Substitutions in a minibinder against a bacterial HEPN domain-containing protein

Target, the HEPN domain-containing protein: MNRHIDWLRQAENDLLWAEHSLNGKFYAQTCFIAQQASEKALKAYCFHKGFDTVRTHSLFQIVKSLDENGDLEKNCRELDLYYISARYPDAFPSGAPFEILTEEQAQRALNSAQEIFSAIGKRLQNDNENS

Starting binder: MSEAEREFYRLLQLLIKVAETGDKKDLKKAVKLLKKVQRLFANGNPSEDFKEFLEQIRELVELMQ

Predicted complex (target, then binder):
């Protein structure tokens, strides 16, 4: 339980950092940090549910292993794609020929991460109150 | 920008659209484009980072089907 809380606190701090990065117009960094925050939140929930370590950076794979659907799944799919898009220049020696990510896409990535964090926080709170 | 790089860029944009809309025709197009991208980069010498990105995309596409 304490390890879950530490990961959630780190995720919350990461979301503040992503928001500052967005305000500074660092869109790739915004998307990267948003994914990291979401991964921490989802992994905290995995530990809470008693699942073993999920060895993936894919938010979509994590949420599917939790048998989650709806907005949580949709946000994870979109954020994975924004994350890959933020990392895109690393795959090419010439670097990114164009900015792939816009302010609008970075804002959507931040919103998706905030929704994931909120949804996981609610699930953890409800489970704790009912146990 | 190489053909492989252009097609990878198109694939990312198409997958973002599929994630937003759920359009099954666009998903089928994305599956075909993914196979083309895999071929184009297999003929090159892709970095390990790129191989990881392609694997993440392949797994995501599989789960969306």
């Amino acid at each position: 339980m304490n390890r879950h809380i530490d990961w959630l606190r780190q995720a919350e701090n990461d979301l503040l950092w992503a928001e500052h990065s967005l305000n500074g117009k660092f869109y790739a960094q915004t998307c990267f940090i948003a994914q990291q925050a979401s991964e921490k939140a989802l992994k905290a929930y995995c530990f809470h549910k008693g699942f073993d370590t999920v060895r993936t950076h894919s938010l979509f794979q994590i949420v599917k292993s939790l048998d989650e659907n709806g907005d949580l799944e949709k946000n994870c799919r979109e954020l994975d794609l924004y994350y890959i898009s933020a990392r895109y220049p690393d795959a090419f020696p010439s670097g990114a020929p164009f900015e792939i990510l816009t302010e609008e896409q970075a804002q959507r990535a931040l919103n998706s991460a905030q929704e994931i964090f909120s949804a996981i926080g609610k699930r953890l709170q409800n489970d704790n109150e009912n146990s | 920008m190489s053909e492989a790089e252009r097609e990878f860029y198109r694939l990312l944009q198409l997958l973002i659209k599929v994630a937003e809309t759920g359009d099954k025709k666009d998903l089928k197009k994305a599956v075909k484009l993914l196979k083309k991208v895999q071929r184009l980069f297999a003929n090159g010498n892709p970095s390990e980072d790129f191989k990881e990105f392609l694997e993440q995309i392949r797994e995501l596409v599989e789960l969306m089907q």

Every structure and every effect on binding described here is a computed prediction, not a measurement.

Problem 1. Relative to the starting binder, the first parent, would p.Leu15Thr with p.Phe53Tyr be expected to raise or lower binding?

Solution. Neither; predicted binding is about the same, and the parent stays. In binder helix 1, Thr15 touches target Leu81 as leucine does. In helix 3, Tyr53 keeps phenylalanine's contacts with target Ile84 and Arg87 but loses Ala91. The substitutions may each be neutral, or they may offset one another.

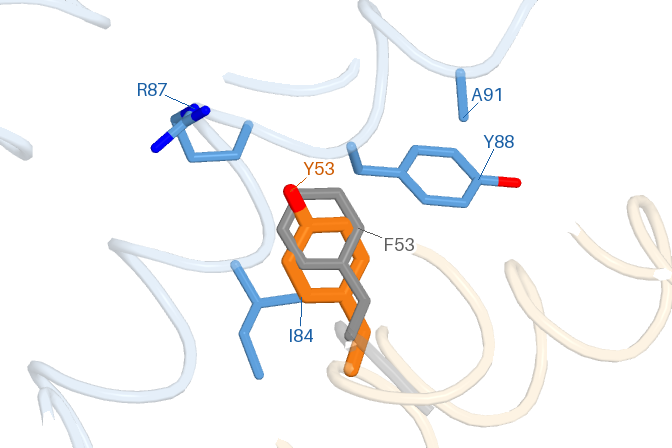
The p.Phe53Tyr site, with the old side chain gray, the new one orange, and target Ile84, Arg87, Tyr88 and Ala91 blue. Throughout, dashed lines are the polar contacts of just the one model drawn; the description keeps to bonds found in a majority of the models.

Problem 2. In the model, does p.Ala19Lys tighten or loosen the complex?

Solution. It greatly loosens the modelled complex and is set aside. The parent's Ala19, in helix 1, hydrogen-bonds through its backbone to target Arg77, whereas the variant cannot be placed reliably. A long, positive side chain probably fits poorly so near target Arg77 and Lys74.

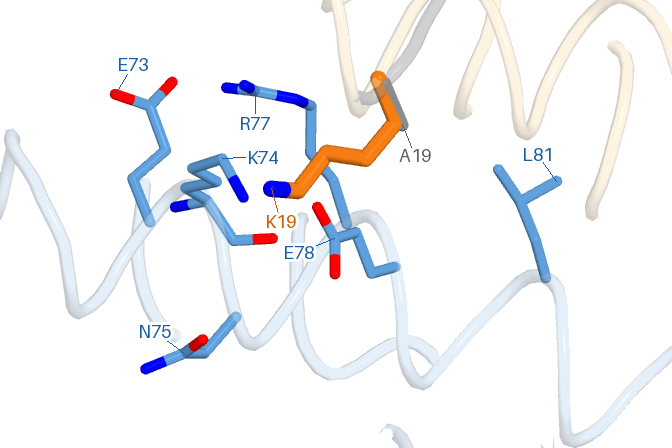
The p.Ala19Lys variant laid onto the parent's pose, near target Lys74, Arg77, Glu78 and Leu81.

Problem 3. Would dropping p.Leu15Ala from the panel mean missing a better predicted binder?

Solution. Yes; it is predicted to bind better and becomes the parent. Ala15 still touches target Leu81. Binder Leu12 gains contact with target Ser85, binder Glu5 a backbone hydrogen bond with target Tyr88, and binder Asp49 a salt bridge with target Arg87, while binder Ile57 eases off target Ile84. The smaller side chain may let the helices settle differently.

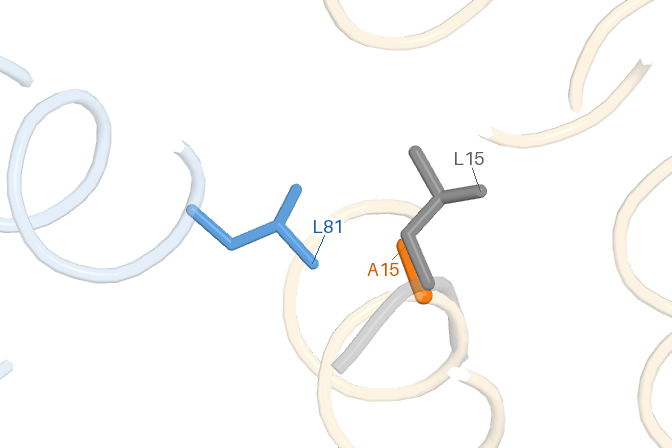
The p.Leu15Ala site beside target Leu81.

Problem 4. Relative to the parent, should p.Phe8Trp with p.Ala19His raise or lower predicted binding?

Solution. Lower it, most likely, so the parent stays. In helix 1, Trp8 keeps phenylalanine's contact with target Tyr88 and adds Ile84. Binder His19 presses on target Glu78 and Leu81, which alanine only grazes, and binder Ala15 loses that leucine. Added bulk may displace the helix, but this round cannot separate the substitutions.

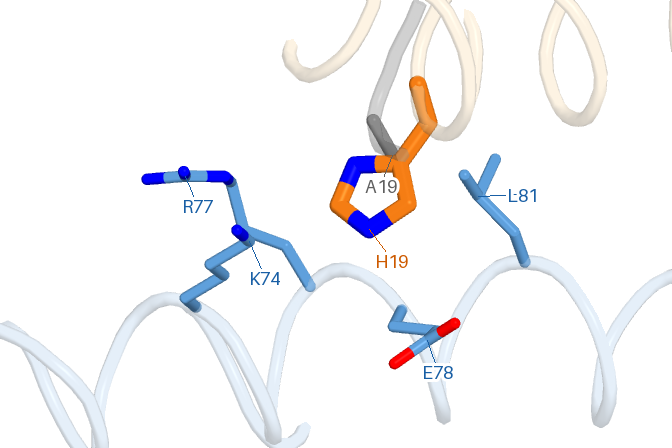
The p.Ala19His site with target Lys74, Arg77, Glu78 and Leu81.

Problem 5. Does p.Leu12Asp tighten or loosen the modelled complex?

Solution. The complex is predicted to be far looser, and leucine is retained. Leu12 in binder helix 1 rests against target Ile84 and Ser85; with aspartate, no dependable binding arrangement emerges. The likely cost is losing hydrophobic contact while partly burying a charge.

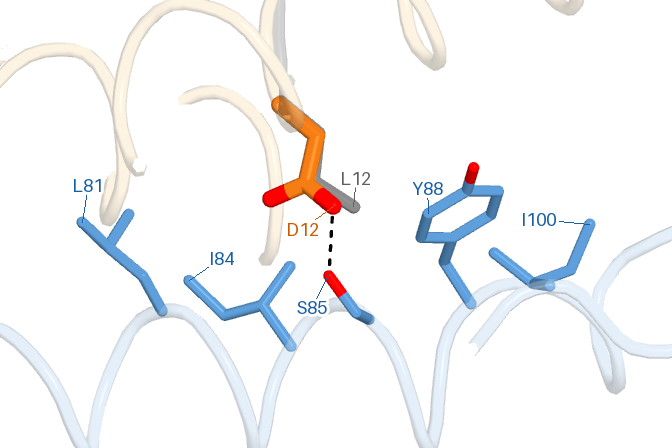
The p.Leu12Asp site with target Leu81, Ile84, Ser85 and Tyr88.

Problem 6. Would leaving out the pair p.Glu20Trp and p.Glu52Asn mean missing a better predicted binder?

Solution. No, drop it; predicted binding declines steeply. Glu20 in binder helix 1 hydrogen-bonds to target Tyr82 and forms a salt bridge with target Arg108, while Glu52 in helix 3 only brushes target Arg87. The variant's placement is uncertain. Tryptophan cannot form the salt bridge, making it the likelier cause, though neither substitution is tested alone.

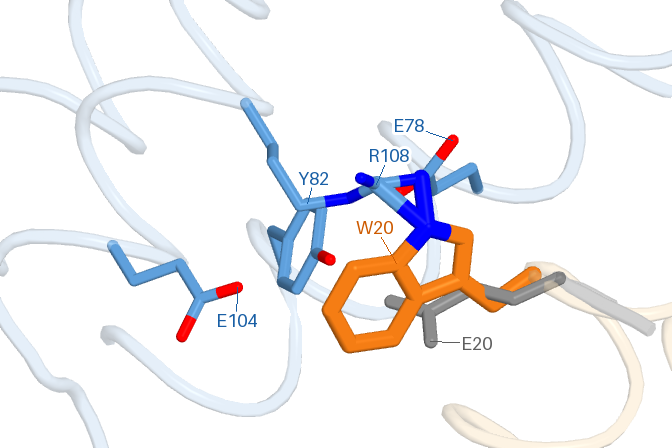
The p.Glu20Trp site with target Glu78, Tyr82, Glu104 and Arg108.

Problem 7. Would p.Ile57Lys be expected to raise or lower binding relative to the parent?

Solution. Lower it by a large predicted margin, so it is discarded. Ile57 in binder helix 3 lies lightly against target Leu81 and Ile84, and the lysine variant finds no convincing fit. Even a light contact may need to stay nonpolar when it faces a hydrophobic patch.

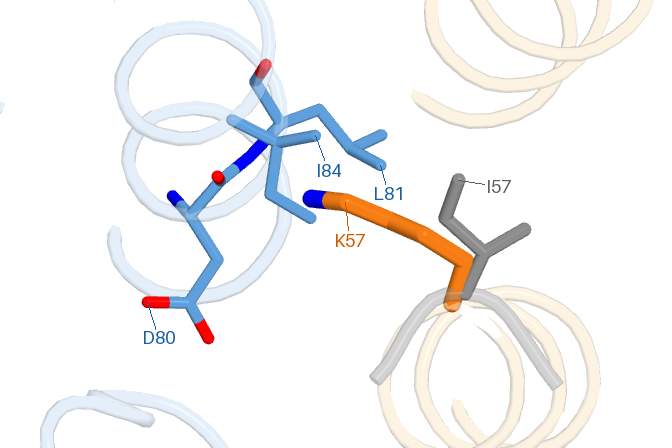
The p.Ile57Lys variant laid onto the parent's pose, near target Asp80, Leu81 and Ile84.

Problem 8. In the model, does p.Ala15Val tighten or loosen the complex?

Solution. It loosens the modelled complex severely, and alanine stays. Binder Ala15 touches target Leu81, but valine leaves the binding arrangement unresolved. Branching near the backbone can suit a helix poorly, yet similarly branched threonine is tolerated in the first round's pair, as is the larger leucine at the start. Neither shape nor size alone explains this result.

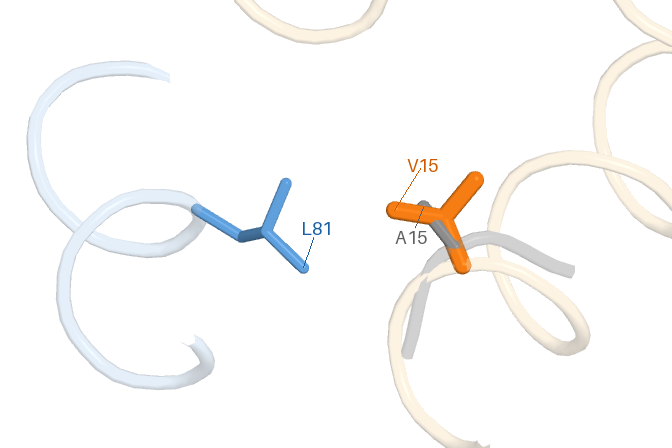
The p.Ala15Val site beside target Leu81.

Problem 9. If p.Phe8Lys were dropped, would a better predicted binder be missed?

Solution. No, drop it; computed binding is far weaker. The ring of binder Phe8 lies against target Tyr88, and the lysine variant has no trustworthy placement. A flexible, charged chain is probably a poor replacement for a flat aromatic surface.

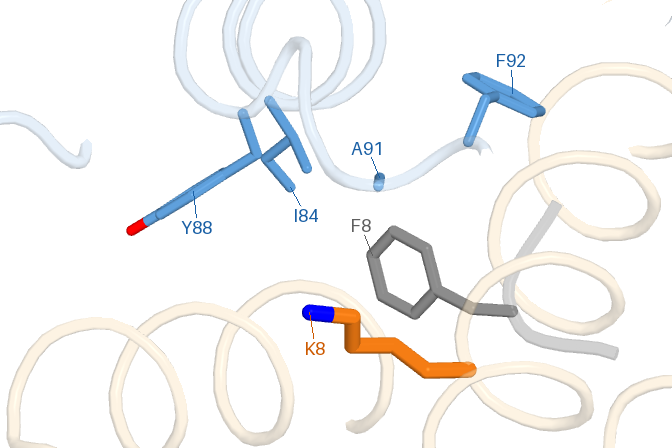
The p.Phe8Lys site with target Ile84, Tyr88, Ala91 and Phe92.

Problem 10. Relative to the parent, would p.Phe53Asp be expected to raise or lower binding?

Solution. Raise it, according to the prediction, and it joins p.Leu15Ala in the parent. Binder Phe53 leans on target Ile84 and Arg87. Aspartate keeps the Ile84 contact, forms a salt bridge with Arg87, and both touches and hydrogen-bonds to target Tyr88. Meanwhile, binder Asp49 and Glu5 lose their respective bonds to that arginine and tyrosine. A short acid seems to suit these polar partners better than a nonpolar ring does.

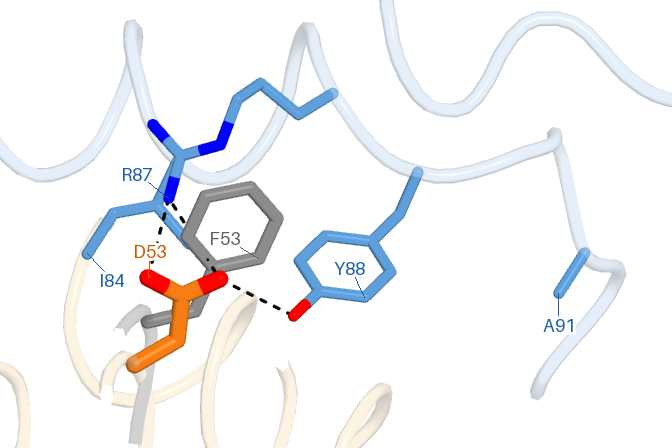
The p.Phe53Asp site with target Ile84, Arg87, Tyr88 and Ala91.

Problem 11. Does p.Glu20Asp tighten or loosen the computed complex?

Solution. It loosens the computed complex greatly, so glutamate stays. Binder Asp20 preserves the salt bridge with target Arg108, but loses the hydrogen bond to target Tyr82 and the packing against both. It also lies near negatively charged target Glu78. Charge alone appears insufficient here: glutamate's extra methylene probably supplies the necessary reach.

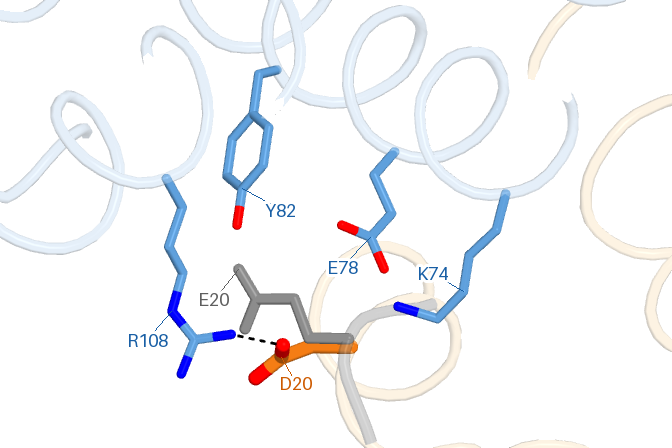
The p.Glu20Asp site with target Lys74, Glu78, Tyr82 and Arg108.

Problem 12. Would omitting p.Arg10Val mean missing a better predicted binder?

Solution. No, omit it; predicted binding falls sharply. Arg10 in binder helix 1 has no consistent contact with the target, yet the variant cannot be positioned reliably. The contacts do not explain this; valine's low preference for helices is one possibility.

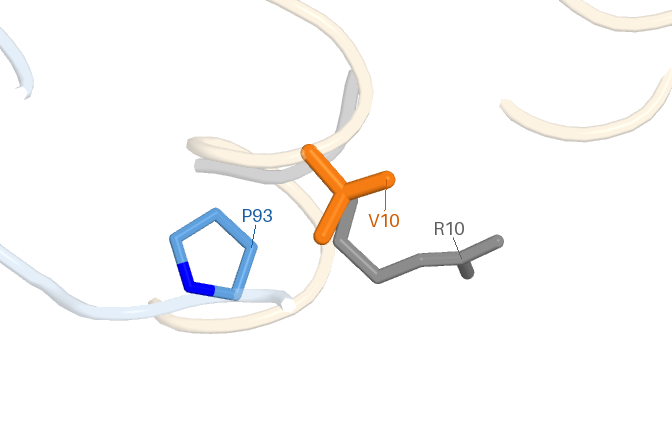
The p.Arg10Val variant laid onto the parent's pose, with target Pro93.

Problem 13. Compared with the parent, should p.Phe50Met raise or lower predicted binding?

Solution. Raise it, most likely, and the substitution is carried forward. At this helix 3 position, both side chains contact target Tyr88. Elsewhere, binder Glu59 trades contact with target Phe60 for a hydrogen bond to target Gln61. Flexible methionine may adapt to the tyrosine more easily than a rigid ring, though the contacts leave the reason open.

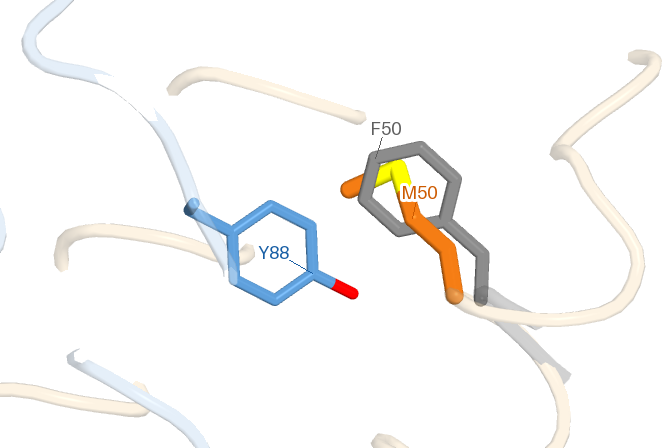
The p.Phe50Met site beside target Tyr88.

Problem 14. In the model, does p.Asp53Asn tighten or loosen the complex?

Solution. The modelled complex is much looser, and aspartate remains. Binder Asn53 still touches target Ile84 and hydrogen-bonds to target Tyr88, but the salt bridge with target Arg87 becomes a hydrogen bond. Binder Gln13 also loses its hydrogen bond to target Gln105. Since asparagine and aspartate have nearly the same shape, charge probably accounts for aspartate's advantage.

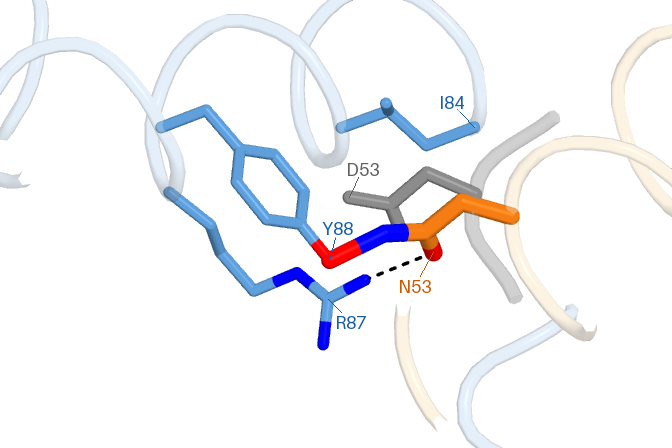
The p.Asp53Asn site with target Ile84, Arg87 and Tyr88.

Problem 15. Would dropping the pair p.Glu20Leu and p.Leu60Val mean missing a better predicted binder?

Solution. No, drop it; binding is expected to be far weaker. Binder Leu20 touches target Gln105, forfeiting glutamate's bonds to target Tyr82 and Arg108. In helix 3, Val60 keeps target Arg77 and Leu81 but no longer reaches Phe60. The loss is consistent with other replacements of Glu20, although either substitution could contribute.

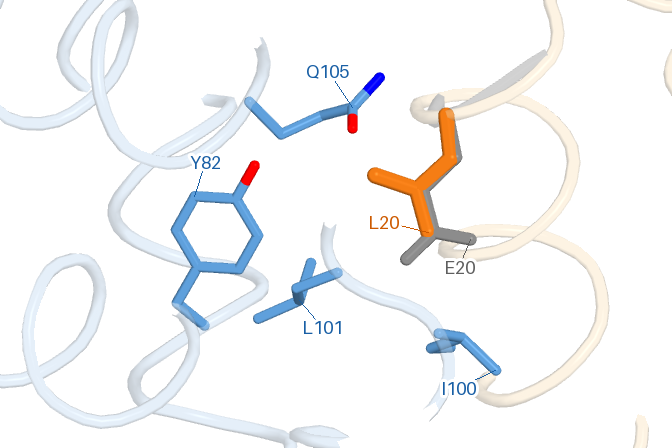
The p.Glu20Leu site with the parent laid onto the new pose, near target Tyr82, Ile100, Leu101 and Gln105.

Problem 16. Relative to the parent, would p.Asp49Arg with p.Leu63Ala be expected to raise or lower binding?

Solution. Raise it, the prediction says, and both helix 3 substitutions are kept. Binder Asp49 only skims target Tyr88, whereas Arg49 lies against target Arg87 despite their like charges. Binder Ala63 retains leucine's contact with target Phe60, which binder Glu59 now also touches. Arginines can stack, and alanine may ease crowding, but neither substitution can be credited alone.

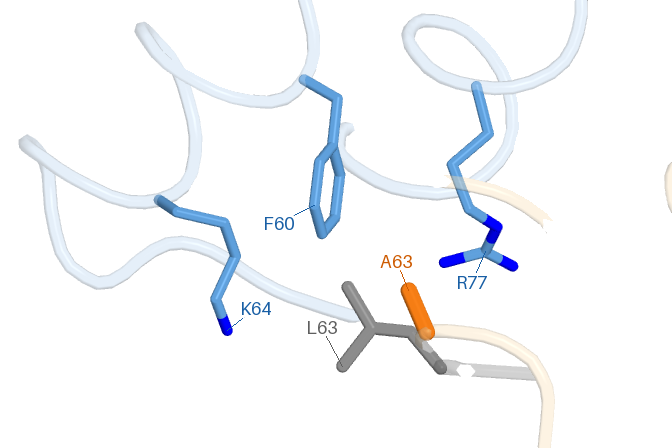
The p.Leu63Ala site with target Phe60, Lys64 and Arg77.

The best design of the series carries p.Leu15Ala, p.Asp49Arg, p.Phe50Met, p.Phe53Asp and p.Leu63Ala. It is predicted to bind far better than the start, with a confidently modelled interface.

Final binder: MSEAEREFYRLLQLAIKVAETGDKKDLKKAVKLLKKVQRLFANGNPSERMKEDLEQIRELVEAMQ

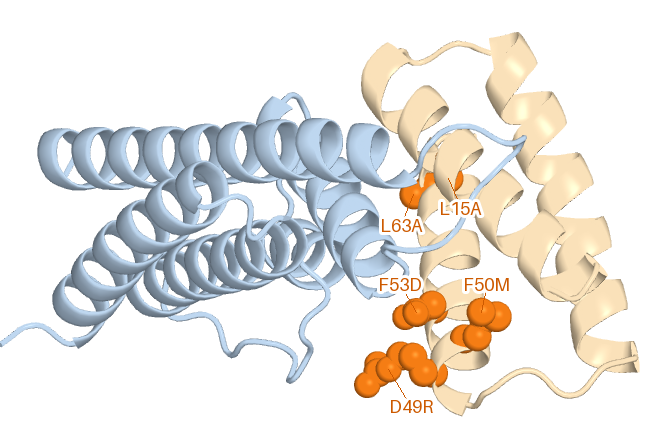
The whole final complex, with the target pale blue, the binder pale orange, and side chains that differ from the start as orange spheres.

For this target, the predictions favor a largely nonpolar face on binder helices 1 and 3. Binder Leu12, Ile16, Ile57 and Leu60 cover the patch around target Leu81 and Ile84, while aromatic Phe8 and flexible Met50 meet target Tyr88. Alanine is the favored residue among those tried at binder positions 15 and 19. Binder Arg49 and Ala63 are supported only as a pair.

The predictions also favor precisely placed acids: glutamate at binder position 20 to reach target Tyr82 and Arg108, and aspartate at 53 to engage target Arg87 and Tyr88. They argue against shortening Glu20, neutralizing Asp53, introducing charge at binder positions 8, 12 or 57, adding bulk at 19, or placing valine at 10 or 15.